The surface this antibody Fv covers is a patch of helices and adjoining loops, with charged and hydrophobic side chains mixed together. It belongs to a DUF982 domain-containing protein from Phyllobacterium zundukense.

Target sequence: MRNRPFPYVTIMTERVGRMHNVSSVEEAAEWLVMYWPRKHGEKLEAARRACLDCLEGTVTCTAARDAFIDAAKEADIYIRQQKV

Starting Fv: VH: EVQLLESGGGVVQPGGSLRLSCAASGFTFSTKLMNWVRQAPGRGLEWVSAIIDIWRYIYYADSVKGRFTISRDNSKNTLYLQMNSLRAEDTAVYYCAKGEEDEYVDYSGYLIDYWGQGTLVTVSS VL: DIVMTQSPLSLPVTPGEPASISCRSSQSLLNIYGDNLLDWYLQKPGQSPQLLIYLASYRFSGVPDRFSGSGSGTDFTLKISRVEAEDVGVYYCMQRLQLPWTFGQGTRLEIK

Predicted structure:
């Protein structure tokens, strides 16, 4: 199995409000399915699909990452990264 | 009524292979997190592997990674575990377990609510 | 991995008396929504595990009200107010806060 890395995305986690950096499509998929703060959402469903499509090789990791960011924003857990 | 029936266990030599099956009924199979959990003789429970609706969300315990492959066939309501390169420490009863989305919370989460009867795998010379 | 530690490992009881089983996790199981992601299972002799308690304190369907769960964070307790012969078996706690999901080593409840 090949890891599909991408530049990390910081999200607020369910565990005591801690932050976590998500840095691969496989990790993003795990969060979208197992730890997501919402059961439903248009962006959530799109992100789950984009991650699956990327793992199948039909969508880029960048597209999956962008969909994941949109889902994190929809769920109010996206942490904007500082440019430094 | 939820039913999970495992099959395919047996005695095999170290280095051998077995394929476990779990026939499911009484629920919508395609939407559940399906799990394999094992129990070695006289020992506790170990979560081995899980697979969910989007097949790329597959998890393996470190002890089996690279040797075991979980899969499912939603058209047959059947969960599989292909076990290769078996070792003595893989000797256990293997349970198929249903993971239901937790109804009591507003966030994503799964809870193992029903277990099958188990199938015994013995790895010995 | 989150380590789950149960005590006692063996619990002989007299029928009709209360029983209490402890479970401790190596890190808090309390999420940001105020839920403790800990479940309790019973494995009766010769049977597969069955769910008793979820989210630390809620009884699963069909579980008698003599079973109750409590605790938060890292320390959890399963209580049986009046032990019956059918309660014999091994009790496991399990955390589902994060993968891999992990179980305590089990507490064997026996009639003495």

Every structure and outcome here is a computational prediction, untested by experiment. Binder residues carry H: or L: for the heavy or light chain, target residues have no prefix, and numbering is sequential along each chain. Each mutant is compared with the parent, the best design up to that point.

## Mutant 1: H:Y57

H:Y57->W enlarges an aromatic side chain in CDR-H2. The starting Fv cannot be placed reliably on the target, so the tyrosine has no known partners. Computed binding is about level, the placement stays uncertain, and the parent is retained.

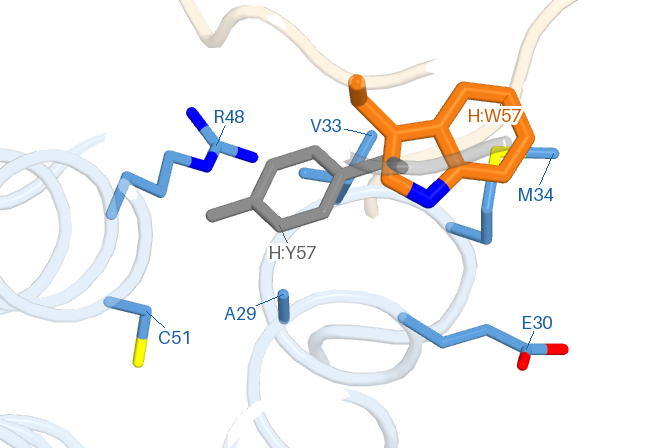
H:Y57->W with target E30, V33 and M34; the old side chain is gray, the new one orange and target residues blue. These views use one predicted model apiece and draw its polar contacts as dashes; a bond that most other predictions lack is treated as absent in the text.

## Mutant 2: L:I32

L:I32->H puts a polar ring in place of a CDR-L1 isoleucine, also without assignable contacts. The prediction hardly moves. No dependable binding mode emerges, and the isoleucine stays.

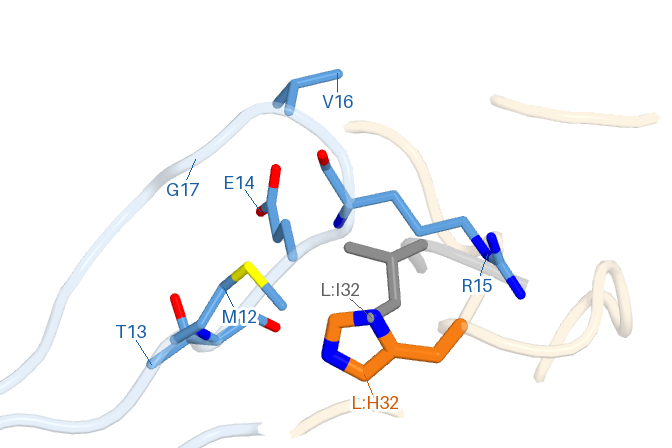
L:I32->H with target residues M12 through G17.

## Mutant 3: H:Y57, H:G109 and L:L99

H:Y57->K and L:L99->E bring charges into CDR-H2 and CDR-L3, while H:G109->A adds a methyl group in CDR-H3. None of the old residues has a defined partner. The mutant scores below the parent and is dropped. With its placement also unresolved, contacts cannot say which replacement is responsible.

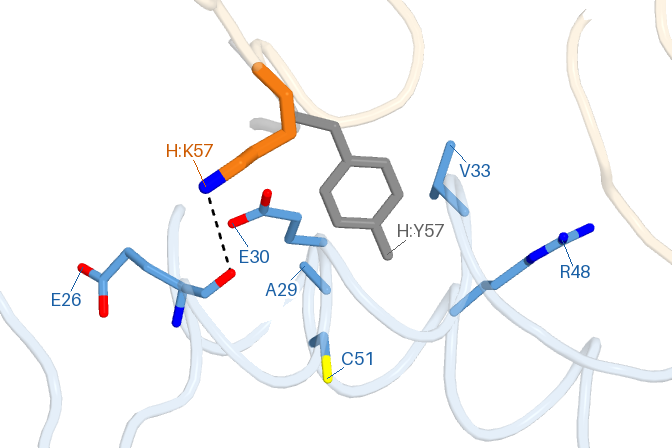
H:Y57->K with target E26, E30 and V33.

## Mutant 4: L:Q27

L:Q27->H exchanges one polar CDR-L1 residue for another, again with no trustworthy contacts to start from. Predicted binding is essentially unchanged. The Fv still lacks a settled position, and the replacement is left out.

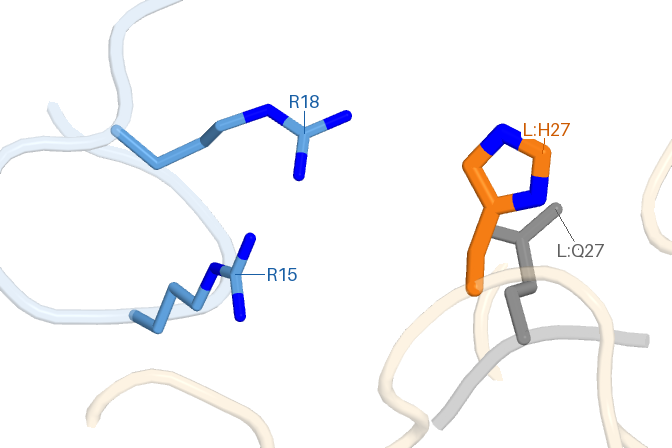
L:Q27->H with target R15 and R18.

## Mutant 5: H:S108, L:L97 and L:L99

H:S108->V makes a CDR-H3 position hydrophobic, while L:L97->F and L:L99->K give CDR-L3 an aromatic ring and a positive charge. What the old residues touch is unknown. Computed binding goes up sharply, and this mutant becomes the parent.

The Fv now has a defined pose. H:V108 nestles against M34, W36 and K39, and its backbone hydrogen-bonds with that of W36. L:F97 lies against R15, and L:K99 rests on E30 and forms a salt bridge with it. Valine favors an extended backbone, which may suit pairing with the target loop, and the charge pair plausibly helps orient the Fv. The gain belongs to the three replacements as a group.

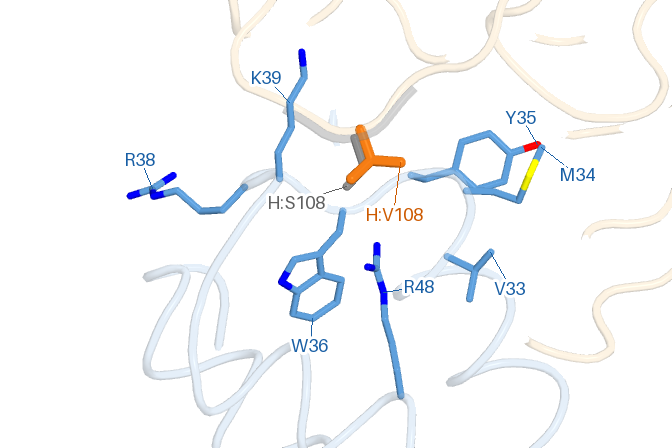
H:S108->V with target M34, W36 and K39.

## Mutant 6: H:I54, H:D106 and L:Y33

H:I54->D, H:D106->P and L:Y33->T alter three loops. In the parent, H:I54 grazes L52, H:D106 shares a main-chain hydrogen bond with K39, and L:Y33 leans on P37. The mutant comes out far behind in the prediction and is discarded.

The defined pose is gone. Proline is a reasonable suspect, since it lacks an amide hydrogen and constrains a backbone that pairs with the target, but its effect is not isolated.

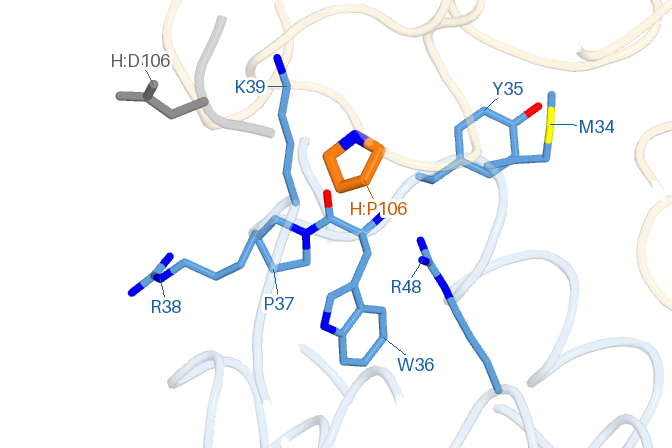
H:D106->P, with the mutant laid onto the parent's pose, alongside target W36, P37 and K39.

## Mutant 7: H:E103

H:E103->N removes a negative charge from a CDR-H3 residue that only brushes K39. This is expected neither to help nor to hurt, and the parent stands. Asparagine makes the same faint contact, suggesting that the charge contributes little despite the nearby lysine.

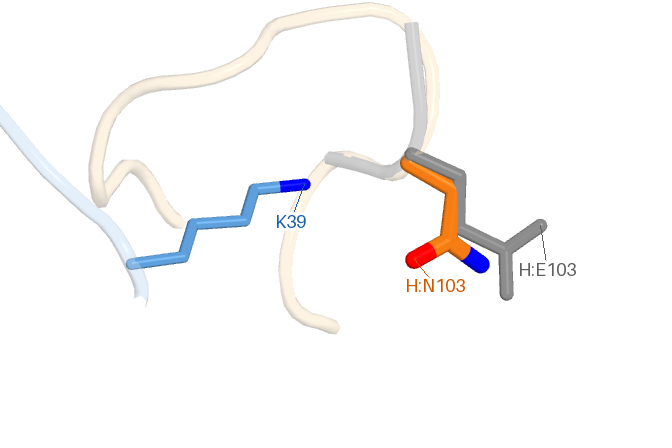
H:E103->N with target K39.

## Mutant 8: L:F97

L:F97->L restores the original leucine where phenylalanine lies against R15. The two versions score about alike, and phenylalanine is kept. Leucine only skims E14, R15 and Y35, so the ring appears dispensable, and the gain in mutant 5 probably owes more to H:V108, L:K99 or both.

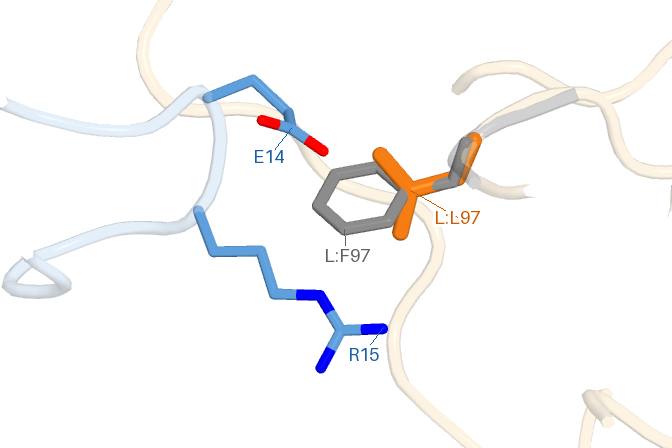
L:F97->L with target E14 and R15.

## Mutant 9: L:Y33

L:Y33->S trims the CDR-L1 tyrosine that leans on P37 to a small polar residue. The replacement is predicted to boost binding and is carried forward.

Serine makes only light contact with R15, P37 and R38, but its surroundings adjust. L:W101 gains a hydrogen bond to Y35, L:F97 moves from R15 to E14, and L:I32 loses a main-chain hydrogen bond with E14. Removing bulk may let the light chain seat more comfortably.

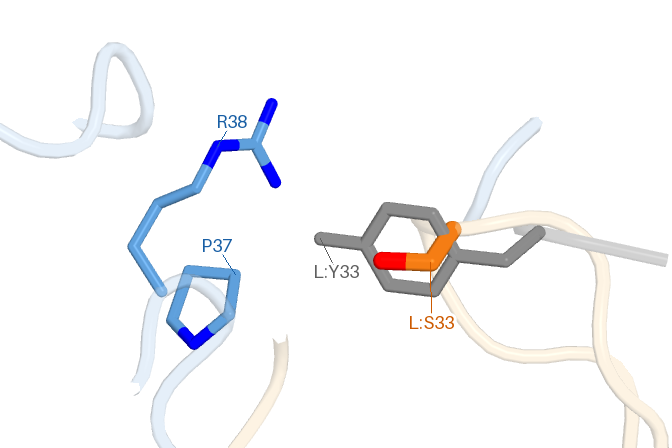
L:Y33->S with target P37 and R38.

## Mutant 10: H:L33

H:L33->F enlarges the CDR-H1 leucine that sits against M34. Computed binding goes down, so leucine stays. Phenylalanine finds no consistent contact with the target; its rigid ring probably cannot fit where the leucine meets the methionine.

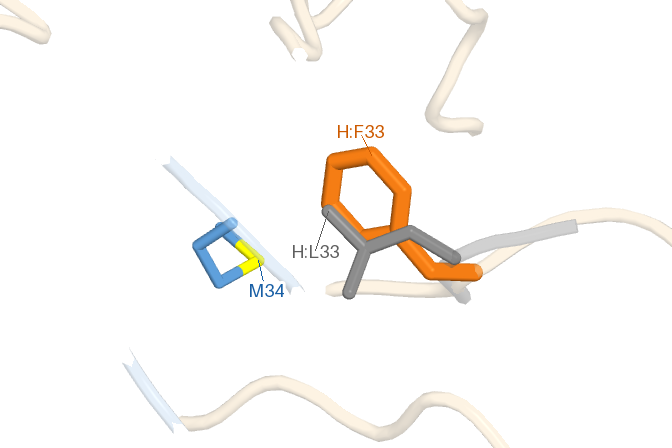
H:L33->F with target M34.

## Mutant 11: H:Y110

H:Y110->F takes the hydroxyl off a CDR-H3 tyrosine that also contacts M34. The prediction is roughly a tie, leaving the parent in place. Phenylalanine meets M34 too, which suggests that the ring is the useful part here.

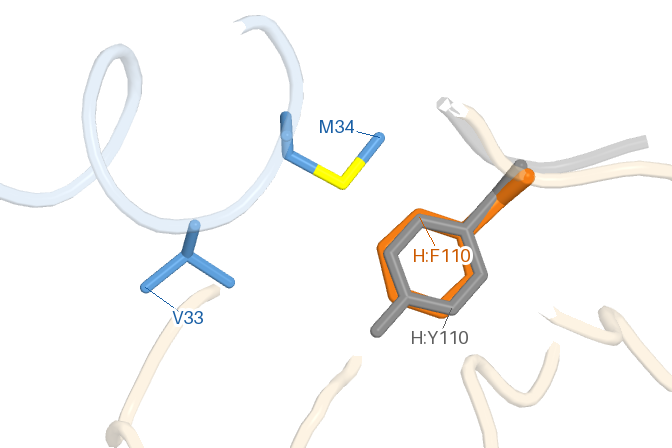
H:Y110->F with target V33 and M34.

## Mutant 12: L:K99

L:K99->M substitutes an uncharged chain of similar shape for the lysine salt-bridged to E30. It is predicted to diminish binding and is not adopted.

Methionine leaves E30, while its backbone hydrogen-bonds to Y35 and H:Y57 picks up contact with V33. These additions apparently do not make up for the lost charge pair.

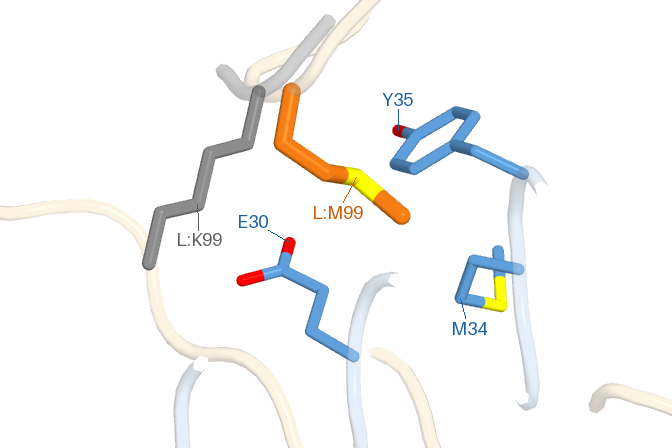
L:K99->M with target E30, M34 and Y35.

## Mutant 13: H:Y57

H:Y57->F removes the hydroxyl from a tyrosine that hydrogen-bonds to E30 and lies across E30 and M34. The mutant scores below the parent, which keeps its tyrosine.

The pose shifts, placing the ring against A29, E30 and V33. H:I52 gains contact with M34, and H:W55 with A29 and L52. However, H:R56 loses its contact with L52 and its salt bridge to E56, and L:K99 no longer rests against E30. Unlike the hydroxyl of H:Y110, this one seems to hold the interface in register.

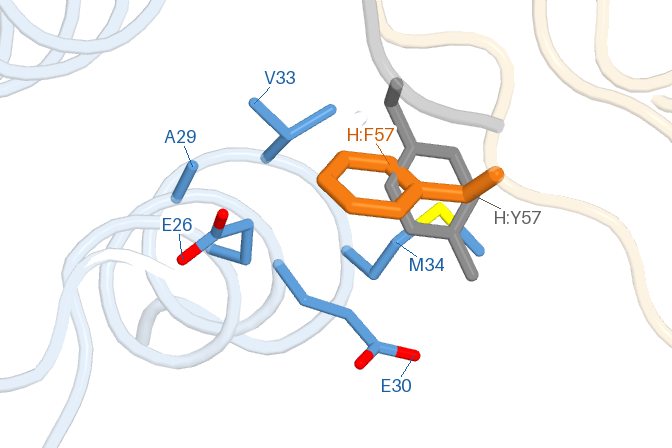
H:Y57->F with target A29, E30, V33 and M34.

## Mutant 14: L:L30

L:L30->Q puts a polar amide in place of a CDR-L1 leucine pressed against R15. It comes out ahead in the prediction and becomes the parent.

Glutamine just reaches E14, and L:F97 regains its contact with R15. A polar residue may suit this charged loop better, or the leucine's departure may free the arginine to lie against the ring.

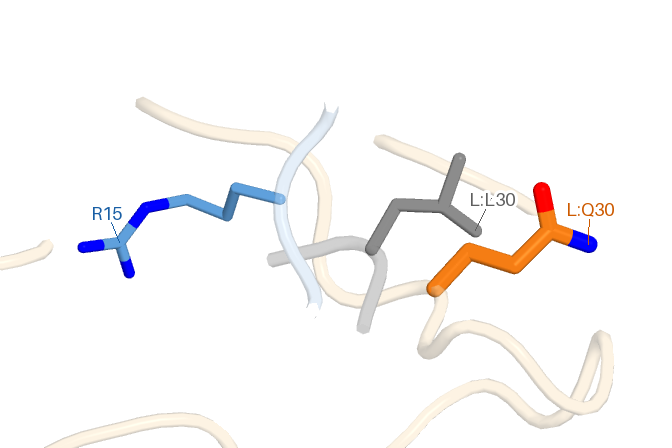
L:L30->Q with target R15.

## Mutant 15: L:K99

L:K99->M recurs, now alongside L:Q30, in a parent whose lysine still pairs with E30. Computed binding falls steeply, and the lysine is retained.

This time methionine stays against E30 and also makes the backbone hydrogen bond to Y35. Contact without charge thus looks insufficient, pointing again to the salt bridge. The contacts do not explain why the penalty is larger here.

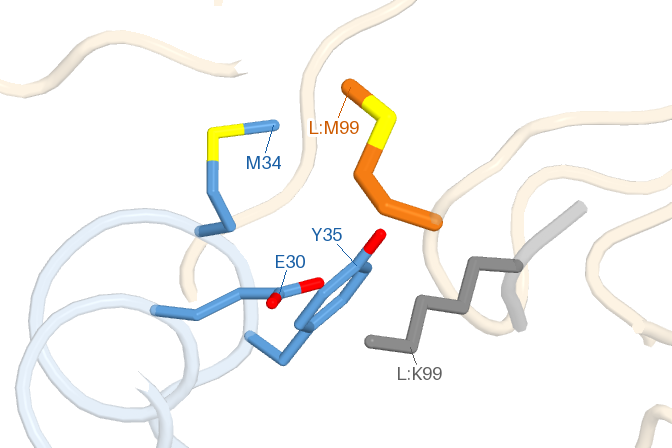
L:K99->M shown with target E30, M34 and Y35.

## Mutant 16: H:V105

H:V105->S makes a CDR-H3 valine smaller and polar. Its link to the target is a hydrogen bond from its backbone to K39. The replacement is expected to hurt badly and is rejected.

Serine keeps that bond, but the loop's other contacts change. H:Y107 leaves P37 for Y35 and a hydrogen bond to the M34 backbone, while H:V108 slides from M34 to V33. L:F97 also loses R15. The branched valine probably helps shape the loop, positioning its neighbors.

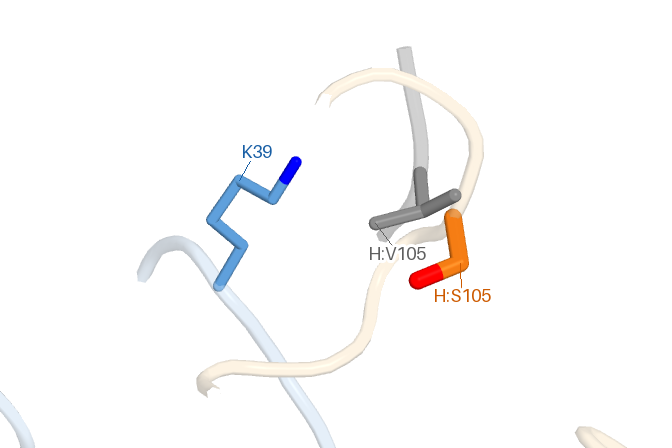
H:V105->S with target K39.

## Mutant 17: H:D53

H:D53->E lengthens an acidic CDR-H2 residue that has no lasting contact with the target. Predicted binding holds steady, and the parent is unchanged. Glutamate finds no partner either, and a new hydrogen bond from L:Q27 to R15 brings no evident benefit.

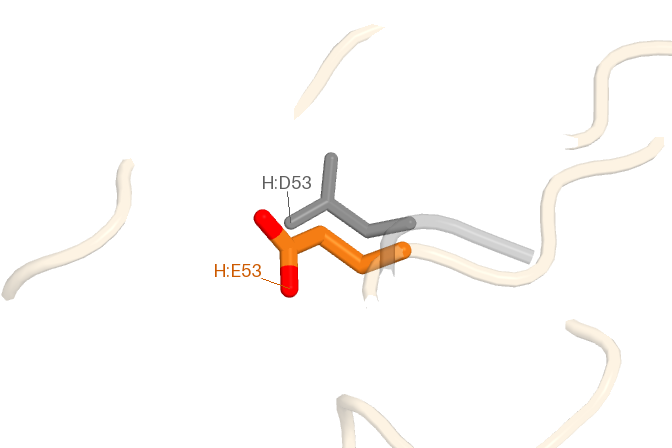
H:D53->E, with no target residue near enough to draw.

## Mutant 18: H:V105, L:Q98 and L:K99

H:V105->S and L:K99->M are combined with L:Q98->R. In the parent, the valine's backbone bonds to K39, the lysine pairs with E30, and the glutamine lightly touches Y35. The combination scores far below the parent and is set aside.

L:R98 settles against W31 and Y35, and L:I32 against M12 and P37. The backbones of H:S105 and L:M99 bond to K39 and Y35, respectively. Lost are the E30 salt bridge, the L:W101 hydrogen bond to Y35, and the contacts of H:L33 with M34 and L:F97 with R15. The serine and methionine each hurt alone and could account for the result, so the arginine's own effect remains unknown.

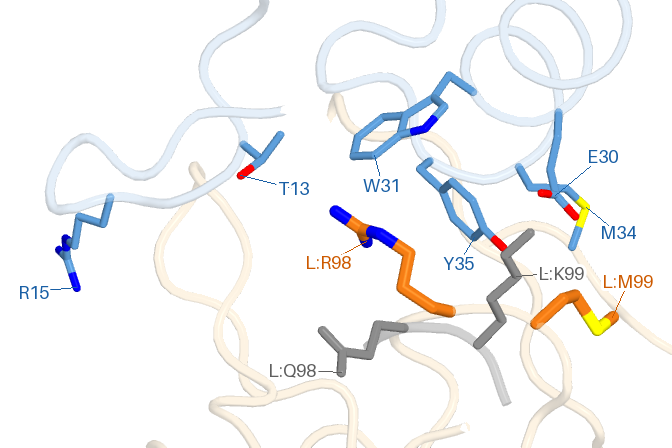
L:K99->M and L:Q98->R with target E30, W31 and Y35.

## What the predictions favor

The best design is mutant 14, carrying H:S108->V, L:L30->Q, L:Y33->S, L:L97->F and L:L99->K. Its predicted binding is far above that of the starting Fv, though confidence in the modelled interface is only moderate.

Final Fv: VH: EVQLLESGGGVVQPGGSLRLSCAASGFTFSTKLMNWVRQAPGRGLEWVSAIIDIWRYIYYADSVKGRFTISRDNSKNTLYLQMNSLRAEDTAVYYCAKGEEDEYVDYVGYLIDYWGQGTLVTVSS VL: DIVMTQSPLSLPVTPGEPASISCRSSQSLQNISGDNLLDWYLQKPGQSPQLLIYLASYRFSGVPDRFSGSGSGTDFTLKISRVEAEDVGVYYCMQRFQKPWTFGQGTRLEIK

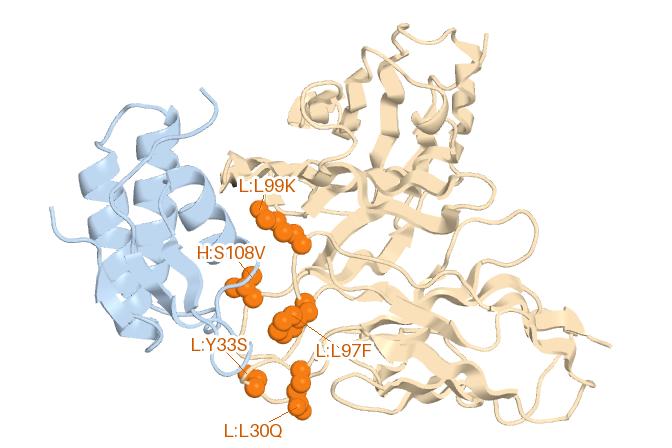
The whole final complex, with the target pale blue, the binder pale orange and side chains that differ from the start as orange spheres.

The predictions favor a hydrophobic surround for M34, supplied by H:L33, H:Y57, H:V108, H:Y110 and L:W101. Beside it, CDR-H3 grips the target loop through its backbone, with H:V108 bonding to W36 and H:D102, H:V105 and H:D106 to K39. Valine is preferred to serine at H:105, and probably at H:108, though that replacement is never tested alone. On the helical side, H:W55 covers V33, R48 and L52, and H:R56 meets L52, L55 and E56; neither is varied.

E30 is best served by polar partners: a positive charge at L:99 and the tyrosine hydroxyl at H:57. Toward E14, R15 and P37, CDR-L1 fares better with glutamine at L:30 and a small serine at L:33. The replacements tried at H:53, H:103, H:110 and L:97 make little difference.

The changes to avoid are those predicted to disturb this arrangement: neutralizing L:K99, removing the H:Y57 hydroxyl, putting a bulky ring at H:33, shrinking H:V105 to serine and, less certainly, placing proline where CDR-H3 pairs with the target backbone.